Biochemist: A tryptophan on a helix stands out among the strands and loops of this site. The target is a gamma-butyrobetaine hydroxylase-like N-terminal domain-containing protein from Pseudomonadota, and the binder is a nanobody.

The target sequence is: MARPTDIKLHQKSRVLELHFDDGFECNLTCEYLRVNSPSAEVQGHGPGQEVLQVGKENVGITALTPSGNYALKIHFDDGHDSGLFTWQYLHGLGKHYEENWQRYLDKLQAAGKSRKA

The starting nanobody is: EVQLVESGGRLVRTGGSLRLSCAASGDTSSLFVMGWFRQAPGKEREVVAEIMLAILAGWHADFVKGRFTISRDNAKNTVYLQMNSLKPEDTAVYYCAASNLYRGRGEYDHWGQGTQVTVSS

Backbone model:
Amino acid sequence: MARPTDIKLHQKSRVLELHFDDGFECNLTCEYLRVNSPSAEVQGHGPGQEVLQVGKENVGITALTPSGNYALKIHFDDGHDSGLFTWQYLHGLGKHYEENWQRYLDKLQAAGKSRKA
Amino acid sequence: EVQLVESGGRLVRTGGSLRLSCAASGDTSSLFVMGWFRQAPGKEREVVAEIMLAILAGWHADFVKGRFTISRDNAKNTVYLQMNSLKPEDTAVYYCAASNLYRGRGEYDHWGQGTQVTVSS
Repeated sequence: MARPTDIKLHQKSRVLELHFDDGFECNLTCEYLRVNSPSAEVQGHGPGQEVLQVGKENVGITALTPSGNYALKIHFDDGHDSGLFTWQYLHGLGKHYEENWQRYLDKLQAAGKSRKA
Repeated sequence: EVQLVESGGRLVRTGGSLRLSCAASGDTSSLFVMGWFRQAPGKEREVVAEIMLAILAGWHADFVKGRFTISRDNAKNTVYLQMNSLKPEDTAVYYCAASNLYRGRGEYDHWGQGTQVTVSS
């Protein structure tokens, strides 16, 4: 299980930069984190209950707080703070960024939506 | 209510070493980050180093990189700044700061009173 070695919050570019002890480094946009939040608001109450997030392209992060030593609570400037991002989940989001992002764009297109509100 | 008490500041000569300590007390269980700042006379306060307590990840400003090391005692709510190869330019009041919310460097909620470090030629 990869553990974080550095966390950098880039407020102006709206990017969370993560470094892990397996040498992996990634830049996760605030939008990408927000639309993939592991919260019930986004994931629903079970498989197949996911709620497509739209209008989040300009969302930023106002603060980070810890949850034990295994997870990060991310406070978004749209008021969303209910997702608990484990280090394993963040690592997976980084490793699968291209795949997950394309899946999100495909869902938007299928729903006749765009990243804009 | 978090209280921070710095100690260890003193007069040292150029090339010397010094370790600063910051003890945190009060409601410390949710602290996310602690850091060291410094302010020289006539200059703005600047961040020197910070450590994210949950992951023990340390960051250091470029002007001290390789010379200063921030660390934490896991058994205590105490953070240290090990200062090596000291230069007269390092003369400043050094402040400990902490926050339970991390908003980026420079935005800390709790501050200590400061400890004076003076580096003589």

Structural biologist: Every effect on binding here comes from computation rather than experiment, as does every structure. Numbering runs sequentially along each chain, with no antibody scheme. That tryptophan is target W87, which meets the binder's CDR2 loop, while CDR1 and CDR3 lie against the target strand around L64.

Biochemist: Start with R103Q in CDR3, where the arginine's backbone hydrogen-bonds to target Q11. Estimate whether it improves, impairs or maintains binding.

Structural biologist: It likely impairs it. The variant has no dependable placement on the target, and since glutamine could make the same backbone bond, the contacts leave the loss unexplained.

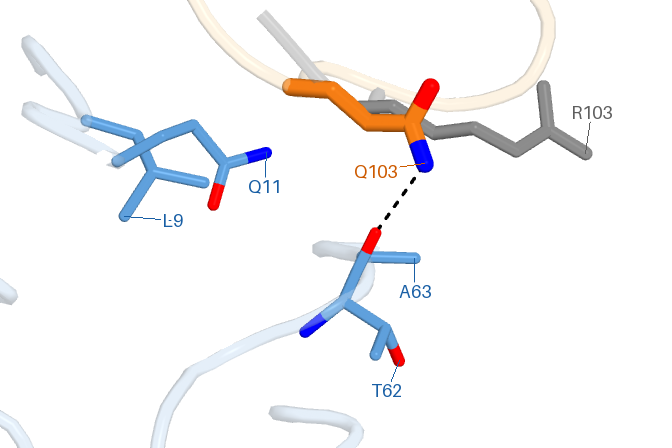
Binder R103Q near target L9, Q11, T62 and A63, with the old side chain gray, the new one orange and target residues blue. Dashes in these pictures mark polar contacts in a single prediction; the discussion ignores those that don't recur across predictions.

Biochemist: Binder I55 rests against target P4, I7 and W87. In which direction does I55D push binding?

Structural biologist: Sharply downward in the prediction, with no clear binding mode. A charged aspartate probably pays dearly for shedding water beside those nonpolar side chains.

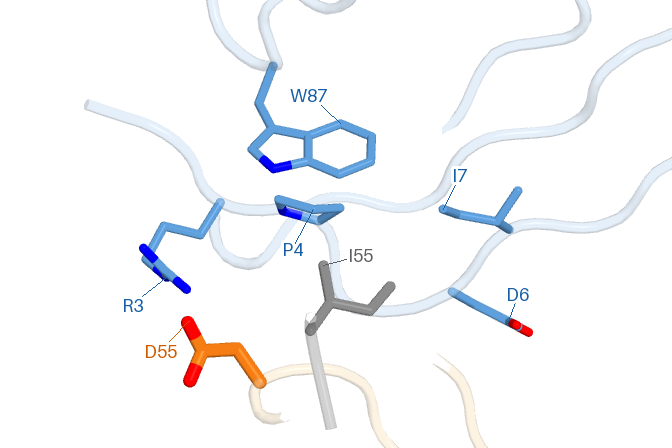
Binder I55D with target P4, I7 and W87.

Biochemist: Binder Y102 touches target L64, and their backbones share a hydrogen bond. Could Y102W weaken the interaction?

Structural biologist: Yes, it likely does. The larger ring may fit poorly, though the modelled complex is too uncertain to show how.

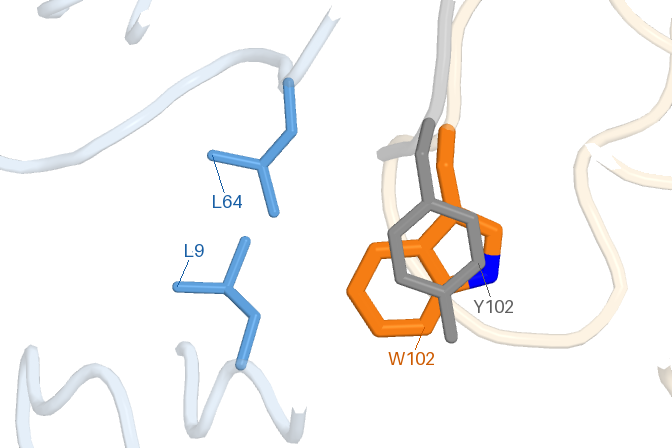
Binder Y102W beside target L9 and L64.

Biochemist: Return to binder R103 and its backbone bond to target Q11. What is your estimate for R103L?

Structural biologist: It likely impairs binding severely, and no reliable arrangement emerges. Leucine fares worse than glutamine, suggesting that this position prefers a polar side chain.

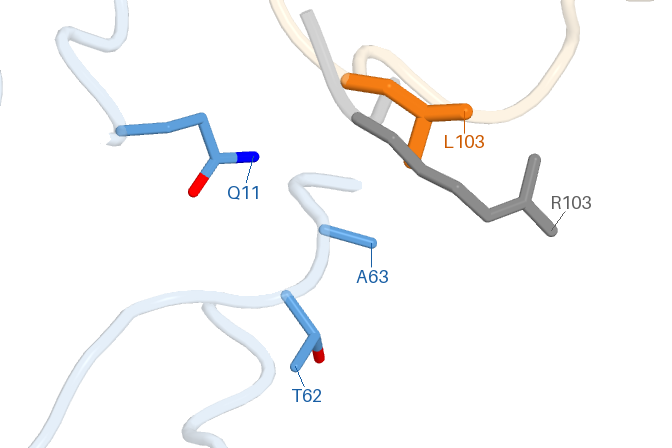
Binder R103L with target Q11, T62 and A63.

Biochemist: Which way does Y102R move binding, replacing the ring that lies against target L64?

Structural biologist: Downward, as computed. The new contacts are uncertain, but a flexible, charged arginine is plausibly a poorer partner for leucine than an aromatic ring.

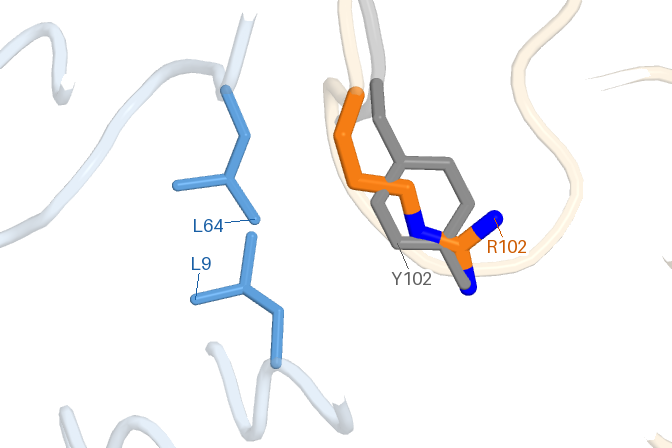
Binder Y102R beside target L9 and L64.

Biochemist: Could I55E weaken binding, given the isoleucine's contacts with target P4, I7 and W87?

Structural biologist: Yes, it likely does, though less than aspartate. Its placement is unsettled, but both acids losing suggests that this patch favors a hydrophobic partner.

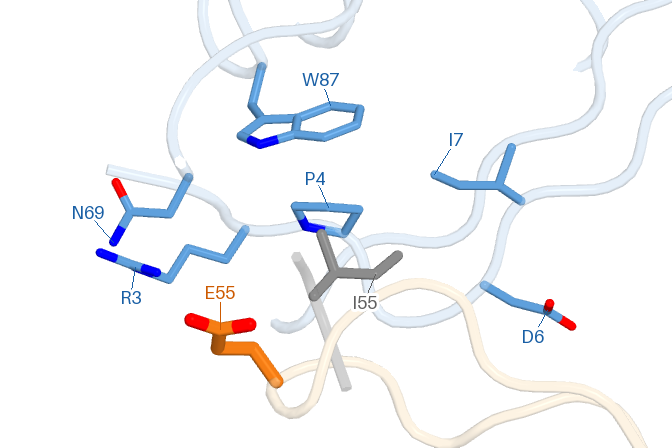
Binder I55E with target P4, I7, N69 and W87.

Biochemist: Binder G104 only grazes target L9. Does G104T improve, impair or maintain binding?

Structural biologist: It likely impairs it, leaving the starting design as the current lead. There is no trustworthy geometry to inspect; perhaps the loop needs a bend that glycine allows and threonine resists.

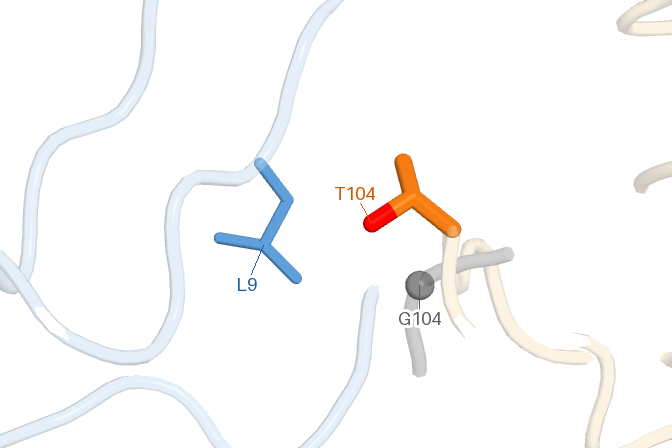
Binder G104T near target L9.

Biochemist: Next door, binder R105 has no consistent contact with the target. In which direction does R105L push binding?

Structural biologist: Upward, by prediction, so it becomes the current lead. The leucine settles against target Q11. Elsewhere, binder E50 gains a salt bridge to target K8, binder W59 leans on that lysine, and binder Y102 hydrogen-bonds to the backbone of target L9. Replacing a mobile charge with a compact hydrophobic group may help the whole interface seat itself.

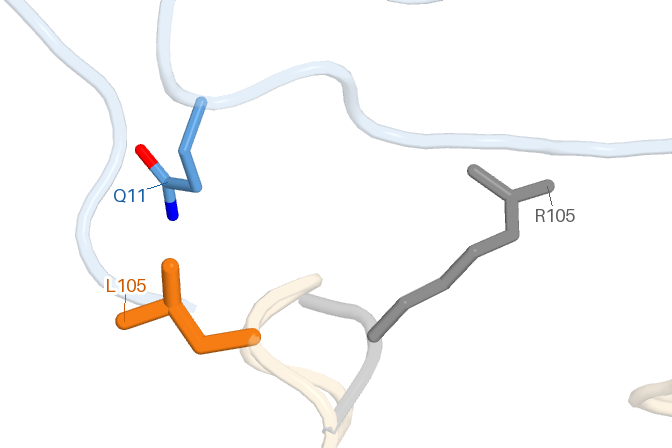
Binder R105L beside target Q11.

Biochemist: On that lead, binder G58 in CDR2 skims target T5 and D6. Could G58T weaken the interaction?

Structural biologist: Yes, likely by a lot, and the variant finds no convincing fit. A branched side chain may keep this stretch of backbone from approaching the target strand.

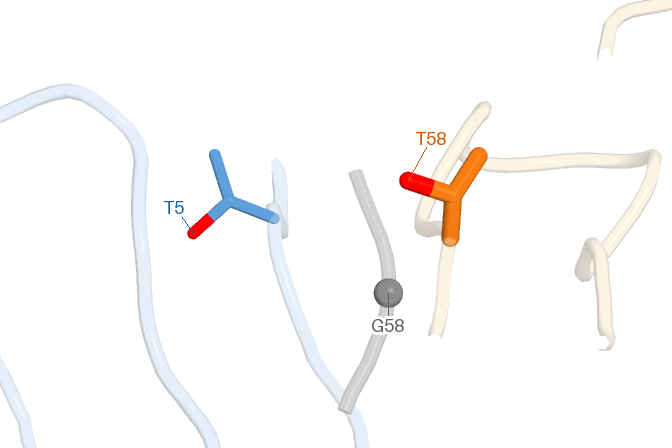
Binder G58T near target T5.

Biochemist: Binder A57 sits against target T5. Estimate the effect of A57I.

Structural biologist: It likely impairs binding, even though isoleucine reaches target P4, T5, D6 and I7. The wider contact doesn't explain the loss; the extra bulk might strain the loop's fit.

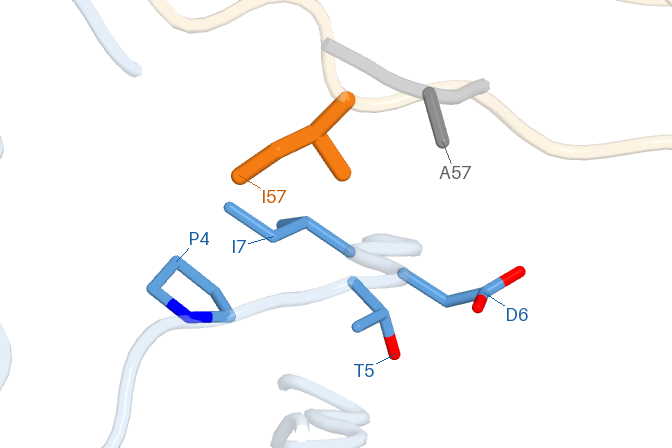
Binder A57I with target P4, T5, D6 and I7.

Biochemist: Binder W59 lies along target K8. Where does W59Y send binding?

Structural biologist: Far downward, as modelled. I can't assign the tyrosine reliable contacts, so the cause is unclear, but simply keeping an aromatic ring appears insufficient.

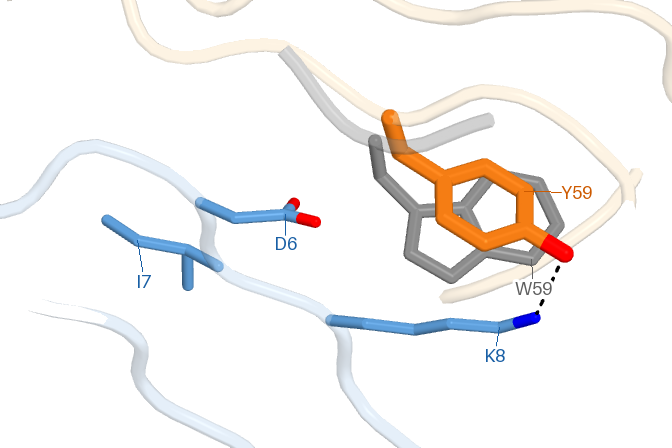
Binder W59Y with target D6, I7 and K8.

Biochemist: This round repeats Y102W on the current lead, where the tyrosine touches target L9 and L64 and hydrogen-bonds to both backbones. Could it weaken binding here?

Structural biologist: Yes, it likely does. Tryptophan keeps the backbone bond with target L64 and meets I7, but gives up the L9 bond and the earlier packing. It probably cannot put a donor where tyrosine puts its hydroxyl.

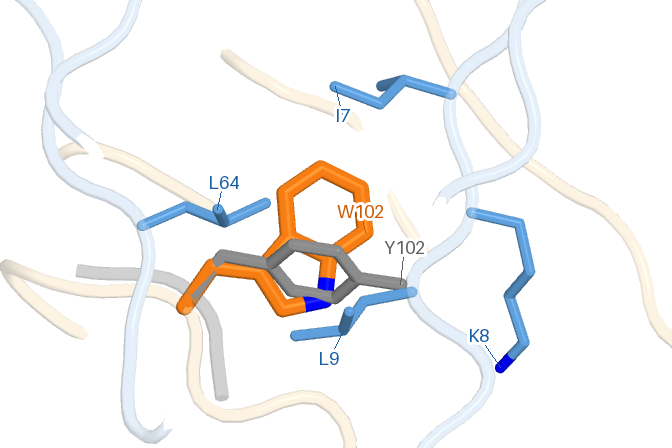
Binder Y102W with target I7, K8, L9 and L64.

Biochemist: W59G removes the side chain resting on target K8. Does that improve, impair or maintain binding?

Structural biologist: It likely maintains it, and the current lead keeps W59. Glycine makes no lasting contact, and the salt bridge from binder E50 to target K8 disappears too. Those contacts may therefore be dispensable, though that doesn't explain why glycine is tolerated when tyrosine is not.

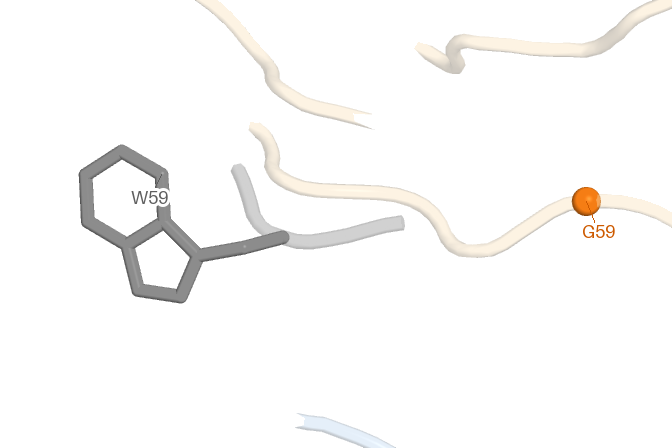
Binder W59G, with no target residue close enough to draw.

Biochemist: Binder A54 just brushes target N69. In which direction does A54S push binding?

Structural biologist: Upward in the prediction, and it joins R105L in the current lead. Serine only lightly contacts target P66, G68 and N69, but binder A57 now meets target D6, and binder G58 forms a backbone hydrogen bond with target I7. I infer an indirect benefit, with CDR2 aligning better along the strand.

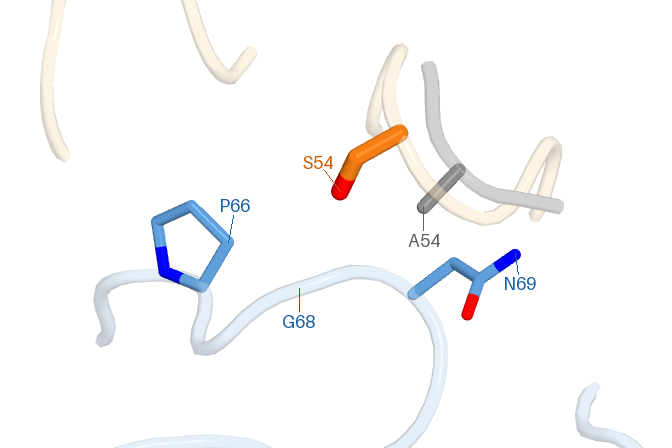
Binder A54S near target P66, G68 and N69.

Biochemist: Binder L56 makes only glancing contact with target T5. Could L56G weaken the interaction?

Structural biologist: Unlikely; it is predicted to strengthen it, and the mutation carries forward. Glycine touches target T5 just as faintly, so direct contacts offer no explanation. Its backbone freedom may let the loop lie more comfortably.

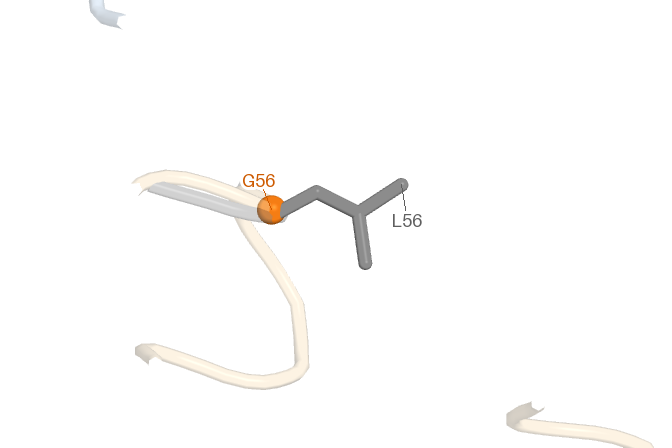
Binder L56G, with no target residue close enough to draw.

Biochemist: Binder Y102 still contacts target L9 and L64, bonding to each backbone. Estimate what Y102F does.

Structural biologist: It likely impairs binding greatly. Phenylalanine retains both interactions with target L64, but loses the hydrogen bond and packing at L9, and binder E50's salt bridge also goes. Only the hydroxyl is removed, and losing that bridge is tolerated in W59G, so the bond to target L9 is probably what matters.

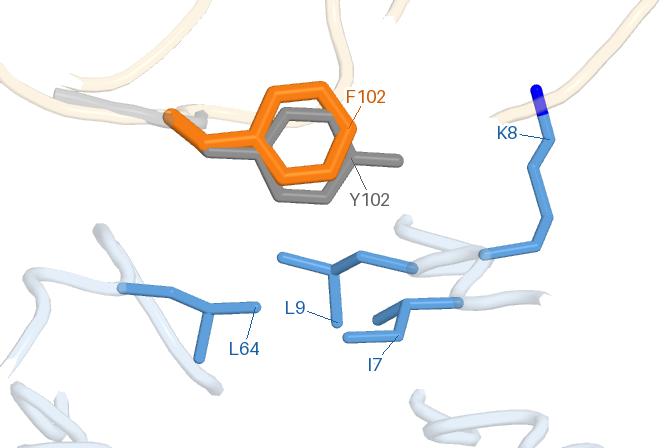
Binder Y102F with target I7, K8, L9 and L64.

Biochemist: In CDR1, binder F32 nestles against target L64, T65 and P66. Which way does F32Y push binding?

Structural biologist: Steeply downward, as computed. Tyrosine keeps target T65 and P66 but loses L64, and a new contact between binder I55 and target N69 doesn't compensate. The added hydroxyl probably displaces the ring from a snug nonpolar seat.

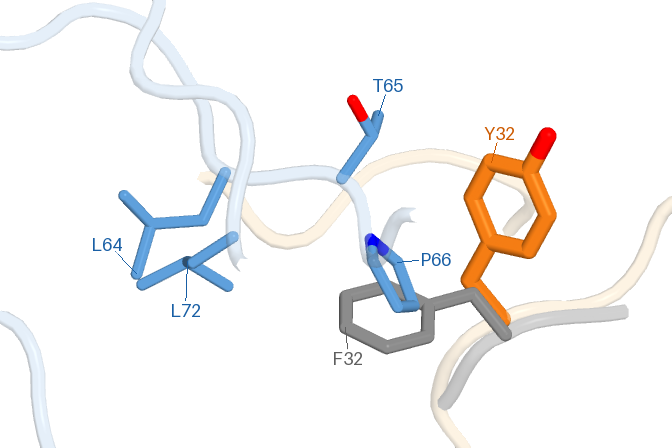
Binder F32Y with target L64, T65, P66 and L72.

Biochemist: Could F32R weaken binding, replacing that same ring on target L64, T65 and P66?

Structural biologist: Yes, a large loss is expected. Arginine holds only target P66. Binder M52 picks up target L64 and L72, and binder S54 hydrogen-bonds to the backbone of target G68, but apparently these cannot replace the phenyl ring. Both substitutions add polarity and lose this position's contact with target L64, which suggests a shared cause.

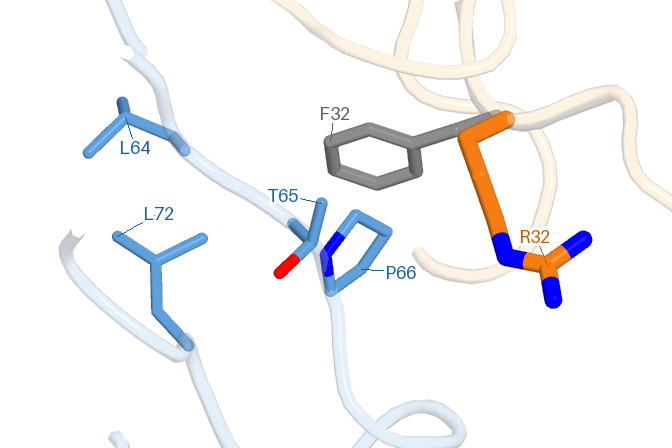
Binder F32R with target L64, T65, P66 and L72.

Biochemist: Binder R103 still bonds through its backbone to target Q11. Does R103N improve, impair or maintain binding?

Structural biologist: It likely improves it, and the current lead takes it on. The same backbone bond persists, so the contacts don't account for the gain. A short polar side chain may suit the loop's shape, although glutamine and leucine appear only in the starting background, which limits the comparison.

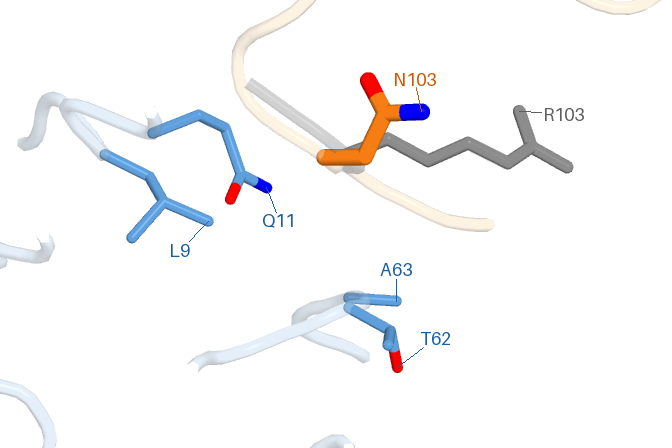
Binder R103N with target L9, Q11, T62 and A63.

Biochemist: Which variant ranks highest overall?

Structural biologist: A54S/L56G/R103N/R105L, which has a confidently modelled interface and is predicted to bind far better than the start.

Its sequence is: EVQLVESGGRLVRTGGSLRLSCAASGDTSSLFVMGWFRQAPGKEREVVAEIMLSIGAGWHADFVKGRFTISRDNAKNTVYLQMNSLKPEDTAVYYCAASNLYNGLGEYDHWGQGTQVTVSS

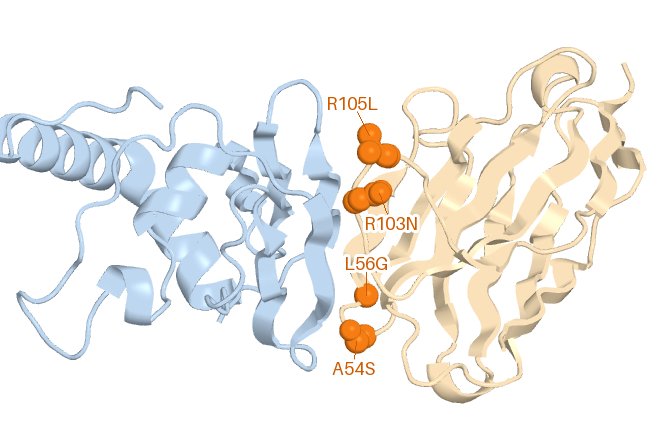
The whole final complex, with the target pale blue, the binder pale orange and the side chains that differ from the start as orange spheres.

Biochemist: So what does this target want from a binder?

Structural biologist: The predictions favor nonpolar side chains at two binder positions: phenylalanine at 32, against target L64, T65 and P66, and isoleucine at 55, against target W87. At 102 they favor tyrosine, whose backbone pairs with target L64 while its hydroxyl reaches the backbone of L9. A ring hydroxyl thus seems valuable where it has a partner, at 102, and costly at 32.

In CDR2 they favor small residues, S54, G56, A57 and G58, with the G58 backbone hydrogen-bonded to target T5 and I7. In CDR3 they favor N103 and L105 at target Q11, with glycine between them. Binder M52 and L101 touch target I7 and A63 respectively, but no mutation probes them, and the contacts of binder E50 and W59 with target K8 look optional.

The predictions argue against acids at binder 55, polar replacements at 32, added bulk at 57, 58 or 104, leucine or glutamine at 103, and aromatic swaps at 32, 59 or 102, however conservative those look.